A proline sits in a loop of the target, a cupin domain-containing protein from Actinomycetes, with a valine and a pair of glutamines nearby in the same loop. Its ring offers an antibody Fv a small nonpolar surface, and its backbone can accept a hydrogen bond. Every structure and binding outcome here is a prediction, and nothing has been measured.

Target sequence: MHIVEDSDTFTADSLADYRERLRTPGLSLGTYSIPAGAVDPQQPHTEDEVYICLRGRATLRGADADLPILPGTVAFVAAGEEHRFVDVEEDLVVVVAFGPAEYTNAGLAEGARS

Starting Fv: VH: EVQLQESGPSLVKPSQTLSLTCSVTGDSVASGAWSWIRKFPGNKLEYMGYIFTDGYSVYHPSLKSRISITRDTSKNQYYLQLNSVTTEDTATYYCASGKLEVWGAGTTVTVSS VL: DIVLTQSPATLSVTPGDSVSLSCRASQSIIIVLHWYQQKSHESPRLLIKYAEFLESGIPSRFSGSGSGTDFTLSINSVETEDFGMYFCQQYRNFPYTFGGGTKLEIK

A model of the two together, with the target as the first chain:
Amino acid sequence: MHIVEDSDTFTADSLADYRERLRTPGLSLGTYSIPAGAVDPQQPHTEDEVYICLRGRATLRGADADLPILPGTVAFVAAGEEHRFVDVEEDLVVVVAFGPAEYTNAGLAEGARS
Amino acid sequence: EVQLQESGPSLVKPSQTLSLTCSVTGDSVASGAWSWIRKFPGNKLEYMGYIFTDGYSVYHPSLKSRISITRDTSKNQYYLQLNSVTTEDTATYYCASGKLEVWGAGTTVTVSS
Amino acid sequence: DIVLTQSPATLSVTPGDSVSLSCRASQSIIIVLHWYQQKSHESPRLLIKYAEFLESGIPSRFSGSGSGTDFTLSINSVETEDFGMYFCQQYRNFPYTFGGGTKLEIK
């Protein structure tokens, strides 16, 4: 067992920035930083994901709902579900966990291996 | 089959606004993300930005002050507007699906006096 | 911004040769690298998604490999229709970026 270092570090400059911190076959984890007022360019992922807000204030917009995001909020997003952060009012730091590891299912969606 | 086609002027004067239209067939412009890409002389490609399913647009930071990407769902079209162009904006402009699986044929725009 | 560096800039080969094209990222993009072909007077054509997944309709002589920062496009037994430009593109971090391209040309 070990500590996942720098998992709470704000790494963005003017754009949203994602840094992967841990990768195993069963899960991956990273830190997503979004400056206040910045646009979140993310698109749907091939794996289920959990967001854990460490700092900041924003809204997580899905197809059918907007969820408030504050420090301590934990949000689940299913694989393929459309979502992104909007109305980022304060610099946002979110831990993102994927199960299985991010992009494990990319081949299932994209067809045969080359 | 999804098809994309660019249309607009081939010549634009410096300081003017470049306006391009992408016509989409075989899919709804409201049901996916749609992109603009350009290729400069010398084969350099630049991802300019895209419009998301809710009409929200995302732009390359270097273009943010002068670019606009919009859509008209009733016409099944989306648009590029680039203000205050210079000769450095001379390029072939492509519209494409959000993950760049399908590209338009491209339209060459020259910015010249 | 993530910089993608493609090498070589030009690769001159005879049809039937097998070749490898390199793309290196300035930071890890995991496997989120796509390969495109662009022939003269054509729009780009997607060949490979996520480093290794062949797009439908692309001949099996094309293959991709790599993860992290180092990626390779391989063409087993180059055919005359394969000559043209090849671009890698990362879709991991916005702004999404392209490599400078490799020109595959007849020797």

Numbering runs sequentially along each chain, not by an antibody scheme. At the start, heavy-chain CDR-H2 faces target Val39, Pro41, Glu82 and Arg84. Light-chain CDR-L3 also reaches that proline, while the light-chain loops gather around target Tyr103. Each variant is compared with the parent sequence, the best design so far.

## Variant 1

Heavy-chain Y50K with light-chain F94P gives a large predicted loss. In the parent, heavy-chain Tyr50 (CDR-H2) and light-chain Phe94 (CDR-L3) both rest against target Pro41, and the tyrosine hydrogen-bonds to its backbone. The variant cannot be placed reliably on the target. Removing both rings probably dismantles the proline's seat, though their effects cannot be separated.

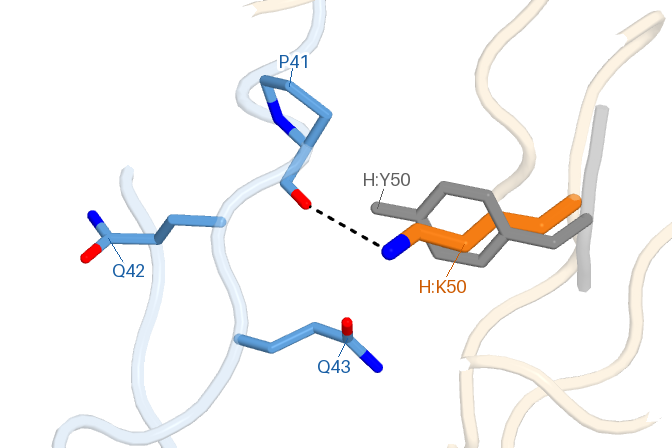
Heavy-chain Y50K near target Pro41, Gln42 and Gln43, with the old side chain gray, the new one orange and target residues blue. Here and below, any dashes link polar atoms that lie close in one sampled model; only those that persist from model to model count as bonds in the text.

## Variant 2

Heavy-chain G98V with light-chain Y91D comes out ahead in the prediction. In CDR-H3, valine lies against target Gln43, which glycine only grazed. Light-chain Asp91 (CDR-L3) gives up the tyrosine's packing and hydrogen bond with Gln43, and heavy-chain Tyr50 bonds to it instead. Light-chain Leu54 leaves target Ser114. The glutamine may fit better among its new partners. Both mutations enter the parent sequence.

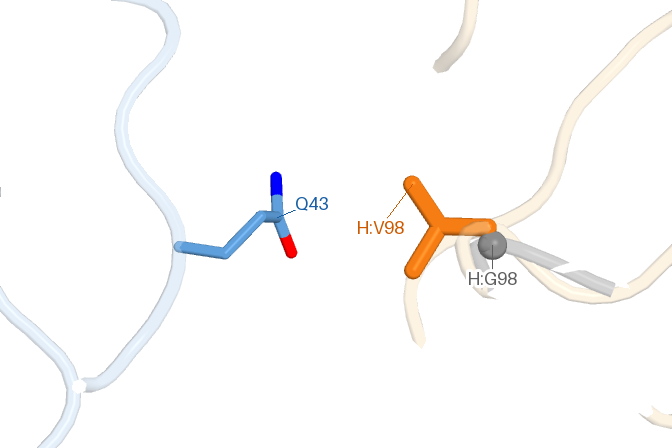
Heavy-chain G98V beside target Gln43.

## Variant 3

Light-chain Y50F leaves the prediction about level. This CDR-L2 ring still covers target Tyr103 and Ala106, and also touches Glu110. The hydroxyl appears dispensable, but with no gain the parent keeps tyrosine.

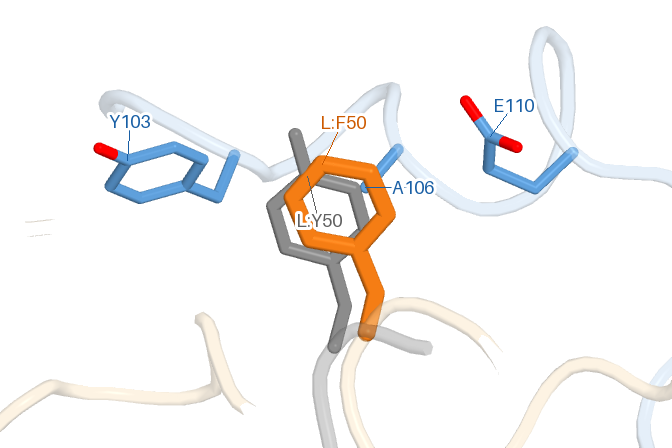
Light-chain Y50F with target Tyr103, Ala106 and Glu110.

## Variant 4

With light-chain F94Y, the prediction hardly moves. Either ring sits against target Pro41, and the added hydroxyl finds no target partner. Phenylalanine stays.

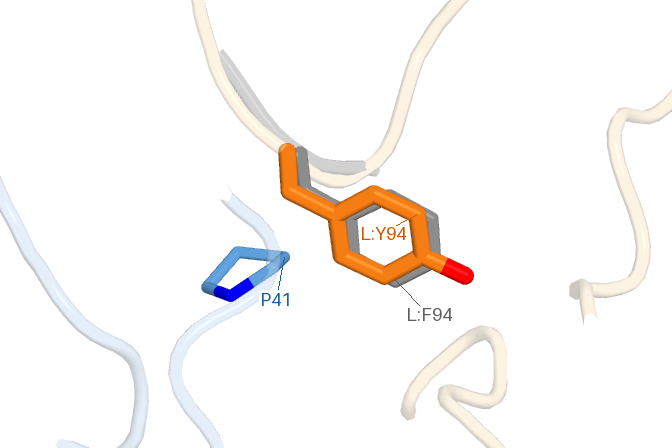
Light-chain F94Y next to target Pro41.

## Variant 5

Heavy-chain Y50D and T53M with light-chain I31S fall far behind in the prediction. Heavy-chain Asp50 retains neither the packing against target Pro41 nor the hydrogen bonds to its backbone and to Gln43. Heavy-chain Met53 lacks the hydroxyl that bonded to target Glu82, and light-chain Ser31 (CDR-L1) only brushes target Tyr103. Several patches weaken together, so the loss has no single clear source.

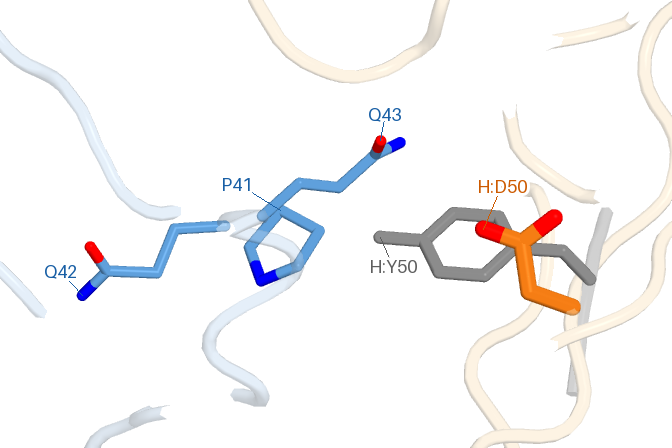
Heavy-chain Y50D near target Pro41, Gln42 and Gln43.

## Variant 6

Combining heavy-chain F52E and V58L with light-chain Y96F brings a large predicted loss. In the parent, heavy-chain Phe52 spans target Pro41 and Arg84, heavy-chain Val58 touches Val39 and Pro41, and light-chain Tyr96 (CDR-L3) hydrogen-bonds to the proline's backbone. No dependable arrangement emerges for the variant. Adding a charge beside the proline while removing a hydrogen-bond donor is a plausible cause.

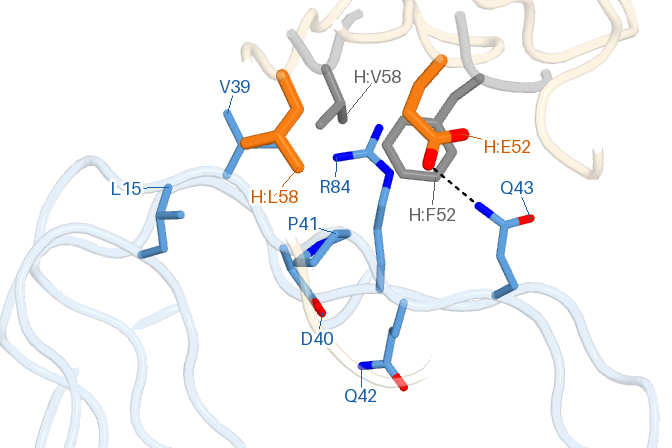
Heavy-chain F52E and V58L around target Val39, Pro41 and Arg84.

## Variant 7

Heavy-chain F52Q and V98L come out behind in the prediction. The new glutamine hydrogen-bonds to target Arg84 but gives up the ring's packing against it and Pro41. The leucine touches target Gln43 as valine did, while heavy-chain Thr53 sits less closely against target Glu82. A polar bond may be a poor exchange for the ring, although the larger leucine could also matter.

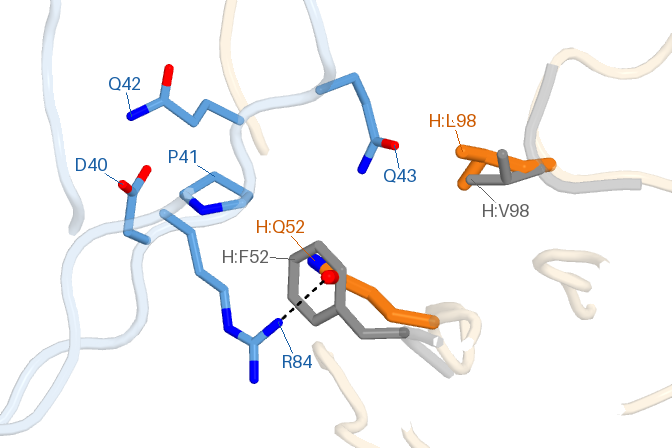
Heavy-chain F52Q and V98L with target Pro41, Gln43 and Arg84.

## Variant 8

A large predicted loss follows heavy-chain F52Y and V98Q with light-chain I31Y. Heavy-chain Tyr52 stays against target Arg84 but leaves Pro41, and heavy-chain Thr53 again loses packing with Glu82. Heavy-chain Gln98 still meets target Gln43. Light-chain Tyr31 keeps touching target Tyr103 and adds backbone hydrogen bonds there and at Thr104. These evidently do not compensate, perhaps because the proline is less well covered.

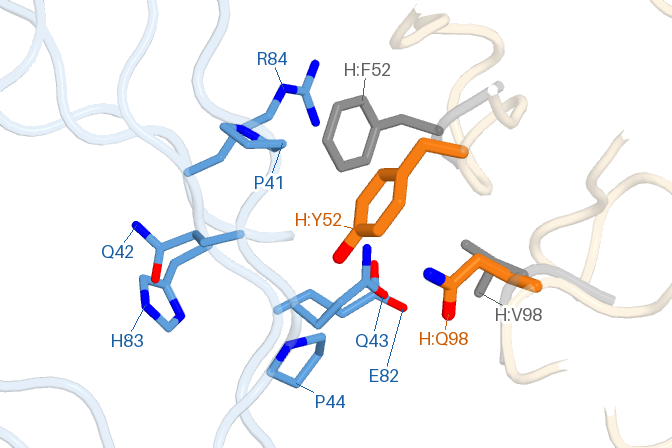
Heavy-chain F52Y and V98Q among target Pro41, Gln43, Glu82 and Arg84.

## Variant 9

Light-chain Y50H, F53Y and F94L together give a predicted loss. In CDR-L2, the histidine adds a hydrogen bond to target Glu110, the tyrosine spreads from Gly107 to Ala106, Glu110 and Arg113, and light-chain Glu52 engages Arg113 and Ser114. The leucine touches target Leu15 as well as Pro41. However, light-chain Tyr96 loses its bond to the Pro41 backbone, and heavy-chain Tyr50 its bond to Gln43. Contacts with the target's C-terminal tail seem not to repay those lost at the proline loop.

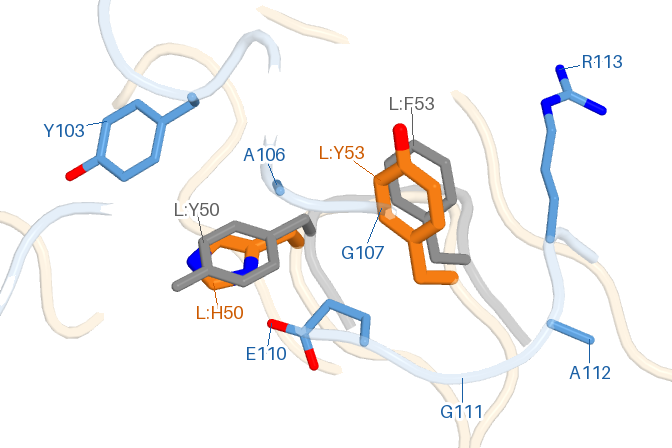
Light-chain F53Y and Y50H along target Tyr103, Ala106, Gly107, Glu110 and Arg113.

## Variant 10

Heavy-chain Y56Q with light-chain Y50R and Y96Q ends up behind in the prediction. Heavy-chain Gln56 (CDR-H2) trades packing against target Val39 and Arg84 for a hydrogen bond to Arg84. Light-chain Arg50 leaves target Tyr103 and Ala106 for a salt bridge with Glu110. Light-chain Gln96 no longer reaches the Pro41 backbone. Here too, a link to the tail accompanies losses at more central positions, which may outweigh it.

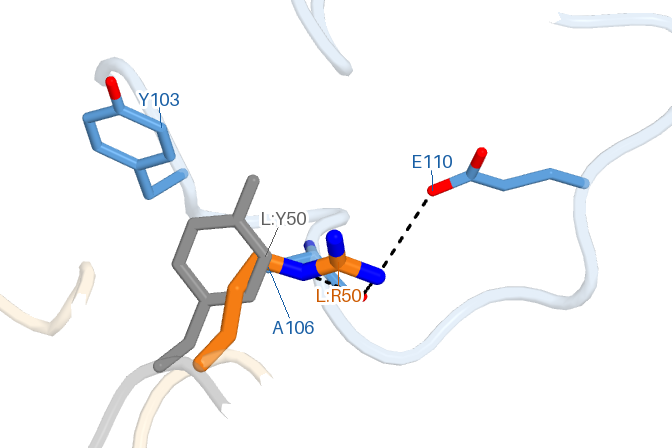
Light-chain Y50R with target Tyr103, Ala106 and Glu110.

## Variant 11

Light-chain N93K yields a predicted gain. The CDR-L3 asparagine makes only marginal contact with target Asp17 in the parent, whereas the longer, positive lysine forms a salt bridge. That pairing likely explains the gain, which comes even though heavy-chain Val58 slips off target Val39. The lysine is carried forward.

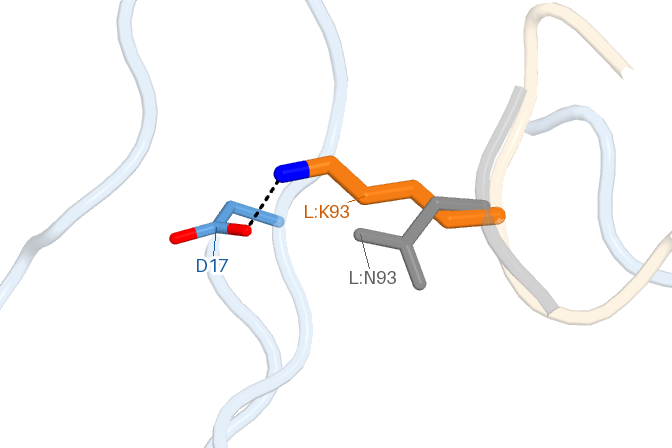
Light-chain N93K facing target Asp17.

## Variant 12

Heavy-chain V58I and K99Y with light-chain K93N come out far behind in the prediction. The reversion reduces the salt bridge with target Asp17 to a hydrogen bond, undoing a mutation that helped alone. Heavy-chain Ile58 touches target Val39 as well as Pro41. Heavy-chain Tyr99 (CDR-H3) keeps contact with target Gln43 and engages Arg113, as do light-chain Tyr50 and Asp91. Meanwhile, heavy-chain Tyr50 and Val98 lose their hold on Gln43, and heavy-chain Asp54 loses its salt bridge to target Arg61. Drawing in the tail may unsettle the rest of the interface.

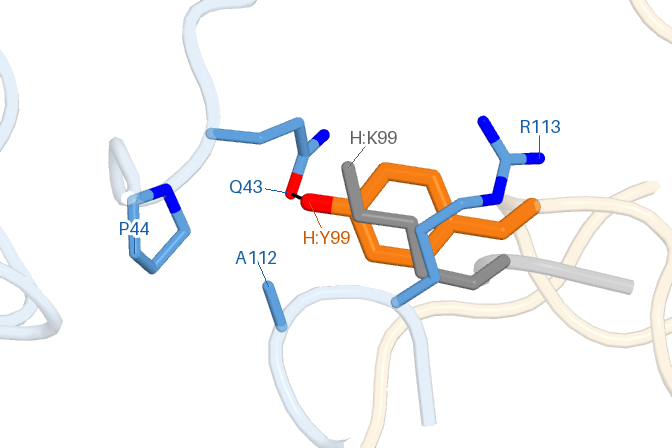
Heavy-chain K99Y with target Gln43, Pro44 and Arg113.

## Variant 13

Heavy-chain A33Y is about even with the parent in the prediction. The CDR-H1 alanine has no lasting target contact, while tyrosine reaches target Gln43 and Pro44. Gln43 switches its hydrogen bond from heavy-chain Tyr50 to light-chain Tyr96. The contacts do not reveal why the extra packing brings no benefit, and the parent sequence is unchanged.

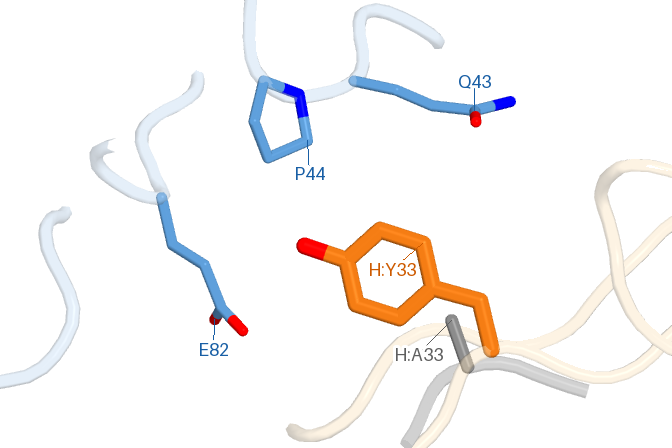
Heavy-chain A33Y near target Gln43, Pro44 and Glu82.

## Variant 14

Heavy-chain A33Y, Y56D and E101D produce a predicted gain. Heavy-chain Tyr33 now touches and hydrogen-bonds to target Glu82, besides meeting Gln43 and Pro44. Heavy-chain Asp56 exchanges the ring's packing for a salt bridge with target Arg84, while heavy-chain Phe52 and Val58 take over at Val39. Shortening heavy-chain Glu101 (CDR-H3) withdraws a negative charge from beside target Glu110, and heavy-chain Lys99 replaces heavy-chain Tyr50 in bonding to Gln43.

Since A33Y alone is neutral, the gain appears to need at least one of the aspartates, perhaps through better charge matching. All three mutations join the parent sequence.

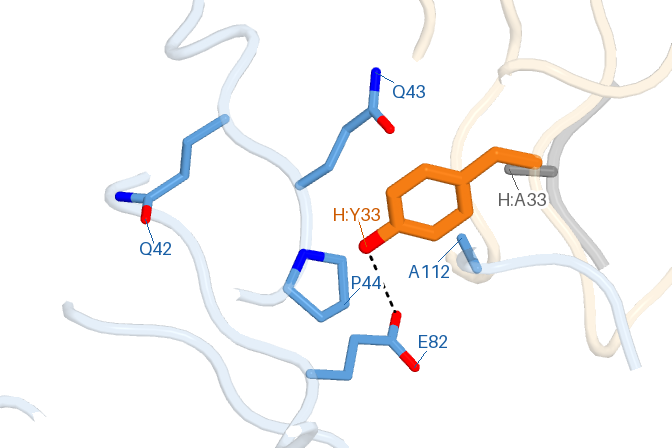
Heavy-chain A33Y with target Gln43, Pro44 and Glu82.

## Variant 15

Heavy-chain S31A, G32L and F52W fall behind in the prediction. Neither CDR-H1 position holds the target before or after. Tryptophan keeps target Pro41 and Arg84 and adds Gln42, but both it and heavy-chain Val58 lose Val39. The larger ring may fit poorly, or replacing glycine may strain CDR-H1.

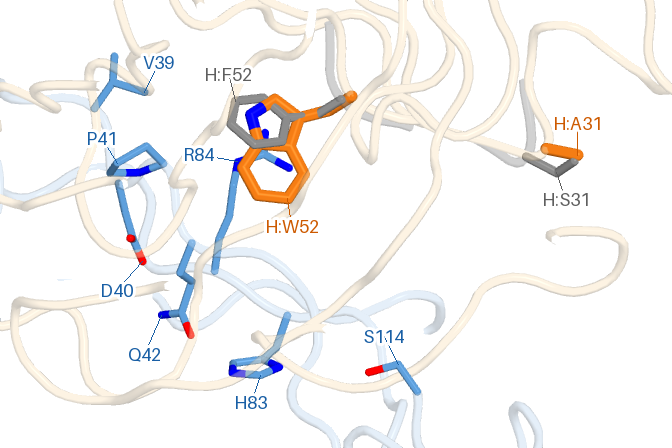
Heavy-chain F52W and S31A, with target Val39, Pro41, Gln42 and Arg84.

## Variant 16

For heavy-chain F52Y and T53I, the predicted loss is large. The tyrosine stays against target Arg84 and hydrogen-bonds to the backbone of Gln42 and His83, but abandons Val39 and Pro41. Isoleucine touches target Glu82 without threonine's hydrogen bond, and heavy-chain Lys99 loses its bond to Gln43. As in variant 8, tyrosine leaves the proline, suggesting that its hydroxyl displaces the ring. Neither mutation is tested alone.

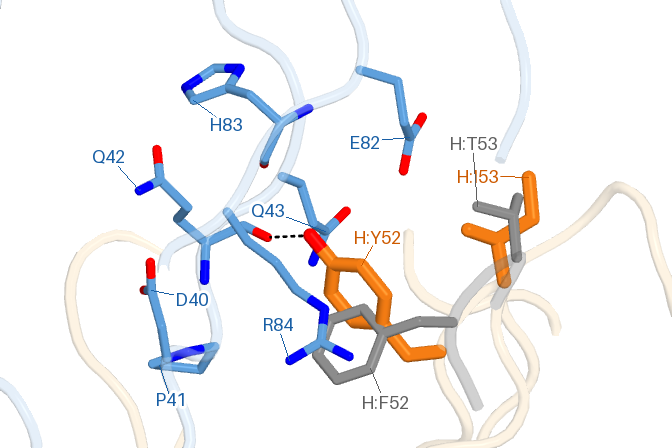
Heavy-chain F52Y and T53I among target Pro41, Gln42, Glu82, His83 and Arg84.

## Variant 17

Heavy-chain S28L makes little difference to the prediction. This CDR-H1 position has no sustained target contact as either residue, so the added nonpolar surface goes unused. Serine remains.

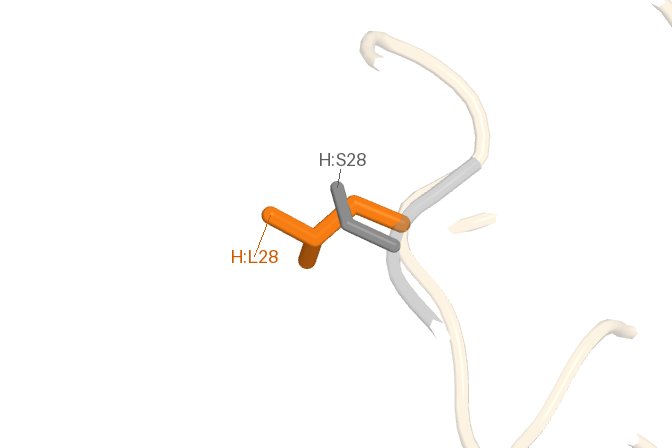
Heavy-chain S28L, with no target residue close enough to draw.

## Variant 18

The prediction holds steady with heavy-chain S57A. Both residues merely skim target Val39 from CDR-H2, so the hydroxyl seems to contribute little. The mutation is not kept.

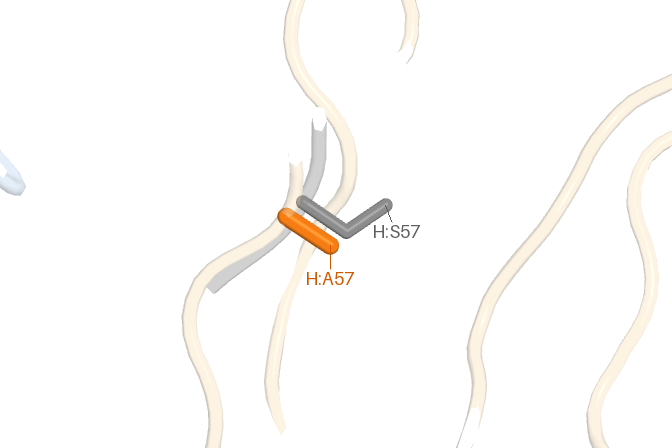
Heavy-chain S57A, with no target residue near enough to show.

## What the target wants

Variant 14 is the best design overall, far ahead of the start in the prediction and with a confidently modelled interface. It carries heavy-chain A33Y, Y56D, G98V and E101D, and light-chain Y91D and N93K.

Final Fv: VH: EVQLQESGPSLVKPSQTLSLTCSVTGDSVASGYWSWIRKFPGNKLEYMGYIFTDGDSVYHPSLKSRISITRDTSKNQYYLQLNSVTTEDTATYYCASVKLDVWGAGTTVTVSS VL: DIVLTQSPATLSVTPGDSVSLSCRASQSIIIVLHWYQQKSHESPRLLIKYAEFLESGIPSRFSGSGSGTDFTLSINSVETEDFGMYFCQQDRKFPYTFGGGTKLEIK

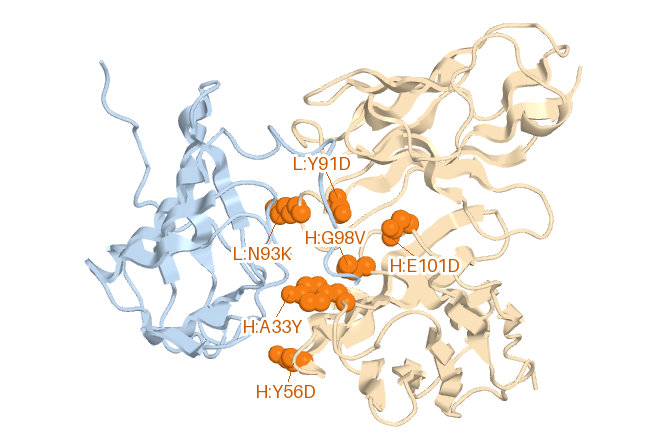
The final complex, with the target pale blue, the Fv pale orange and side chains that differ from the start as orange spheres.

The predictions favor an aromatic seat for target Pro41: heavy-chain Tyr50 and Phe52, and phenylalanine or tyrosine at light-chain 94. Hydroxyls from heavy-chain Tyr50 and light-chain Tyr96 bond to the proline's backbone. Heavy-chain Val58 adds nonpolar cover, while heavy-chain Tyr33, Val98 and Lys99 surround target Gln43.

Around this core, they favor complementary charges: light-chain Lys93 for target Asp17, the only gain isolated to one mutation, and heavy-chain Asp54 and Asp56 for target Arg84, with the former also reaching Arg61. Heavy-chain Thr53 and Tyr33 supply hydroxyls to target Glu82. Target Tyr103 lies against light-chain Ile30, Ile31, Val32 and a ring at light-chain 50, and hydrogen-bonds to light-chain Arg92, which also pairs with target Glu102.

The predictions argue against charges at heavy-chain 50, any tested replacement of heavy-chain Phe52, and removing the hydroxyl of heavy-chain Thr53 or light-chain Tyr96, though all this evidence comes from combined mutations. They also disfavor gaining contacts with the target's tail at the expense of the proline loop.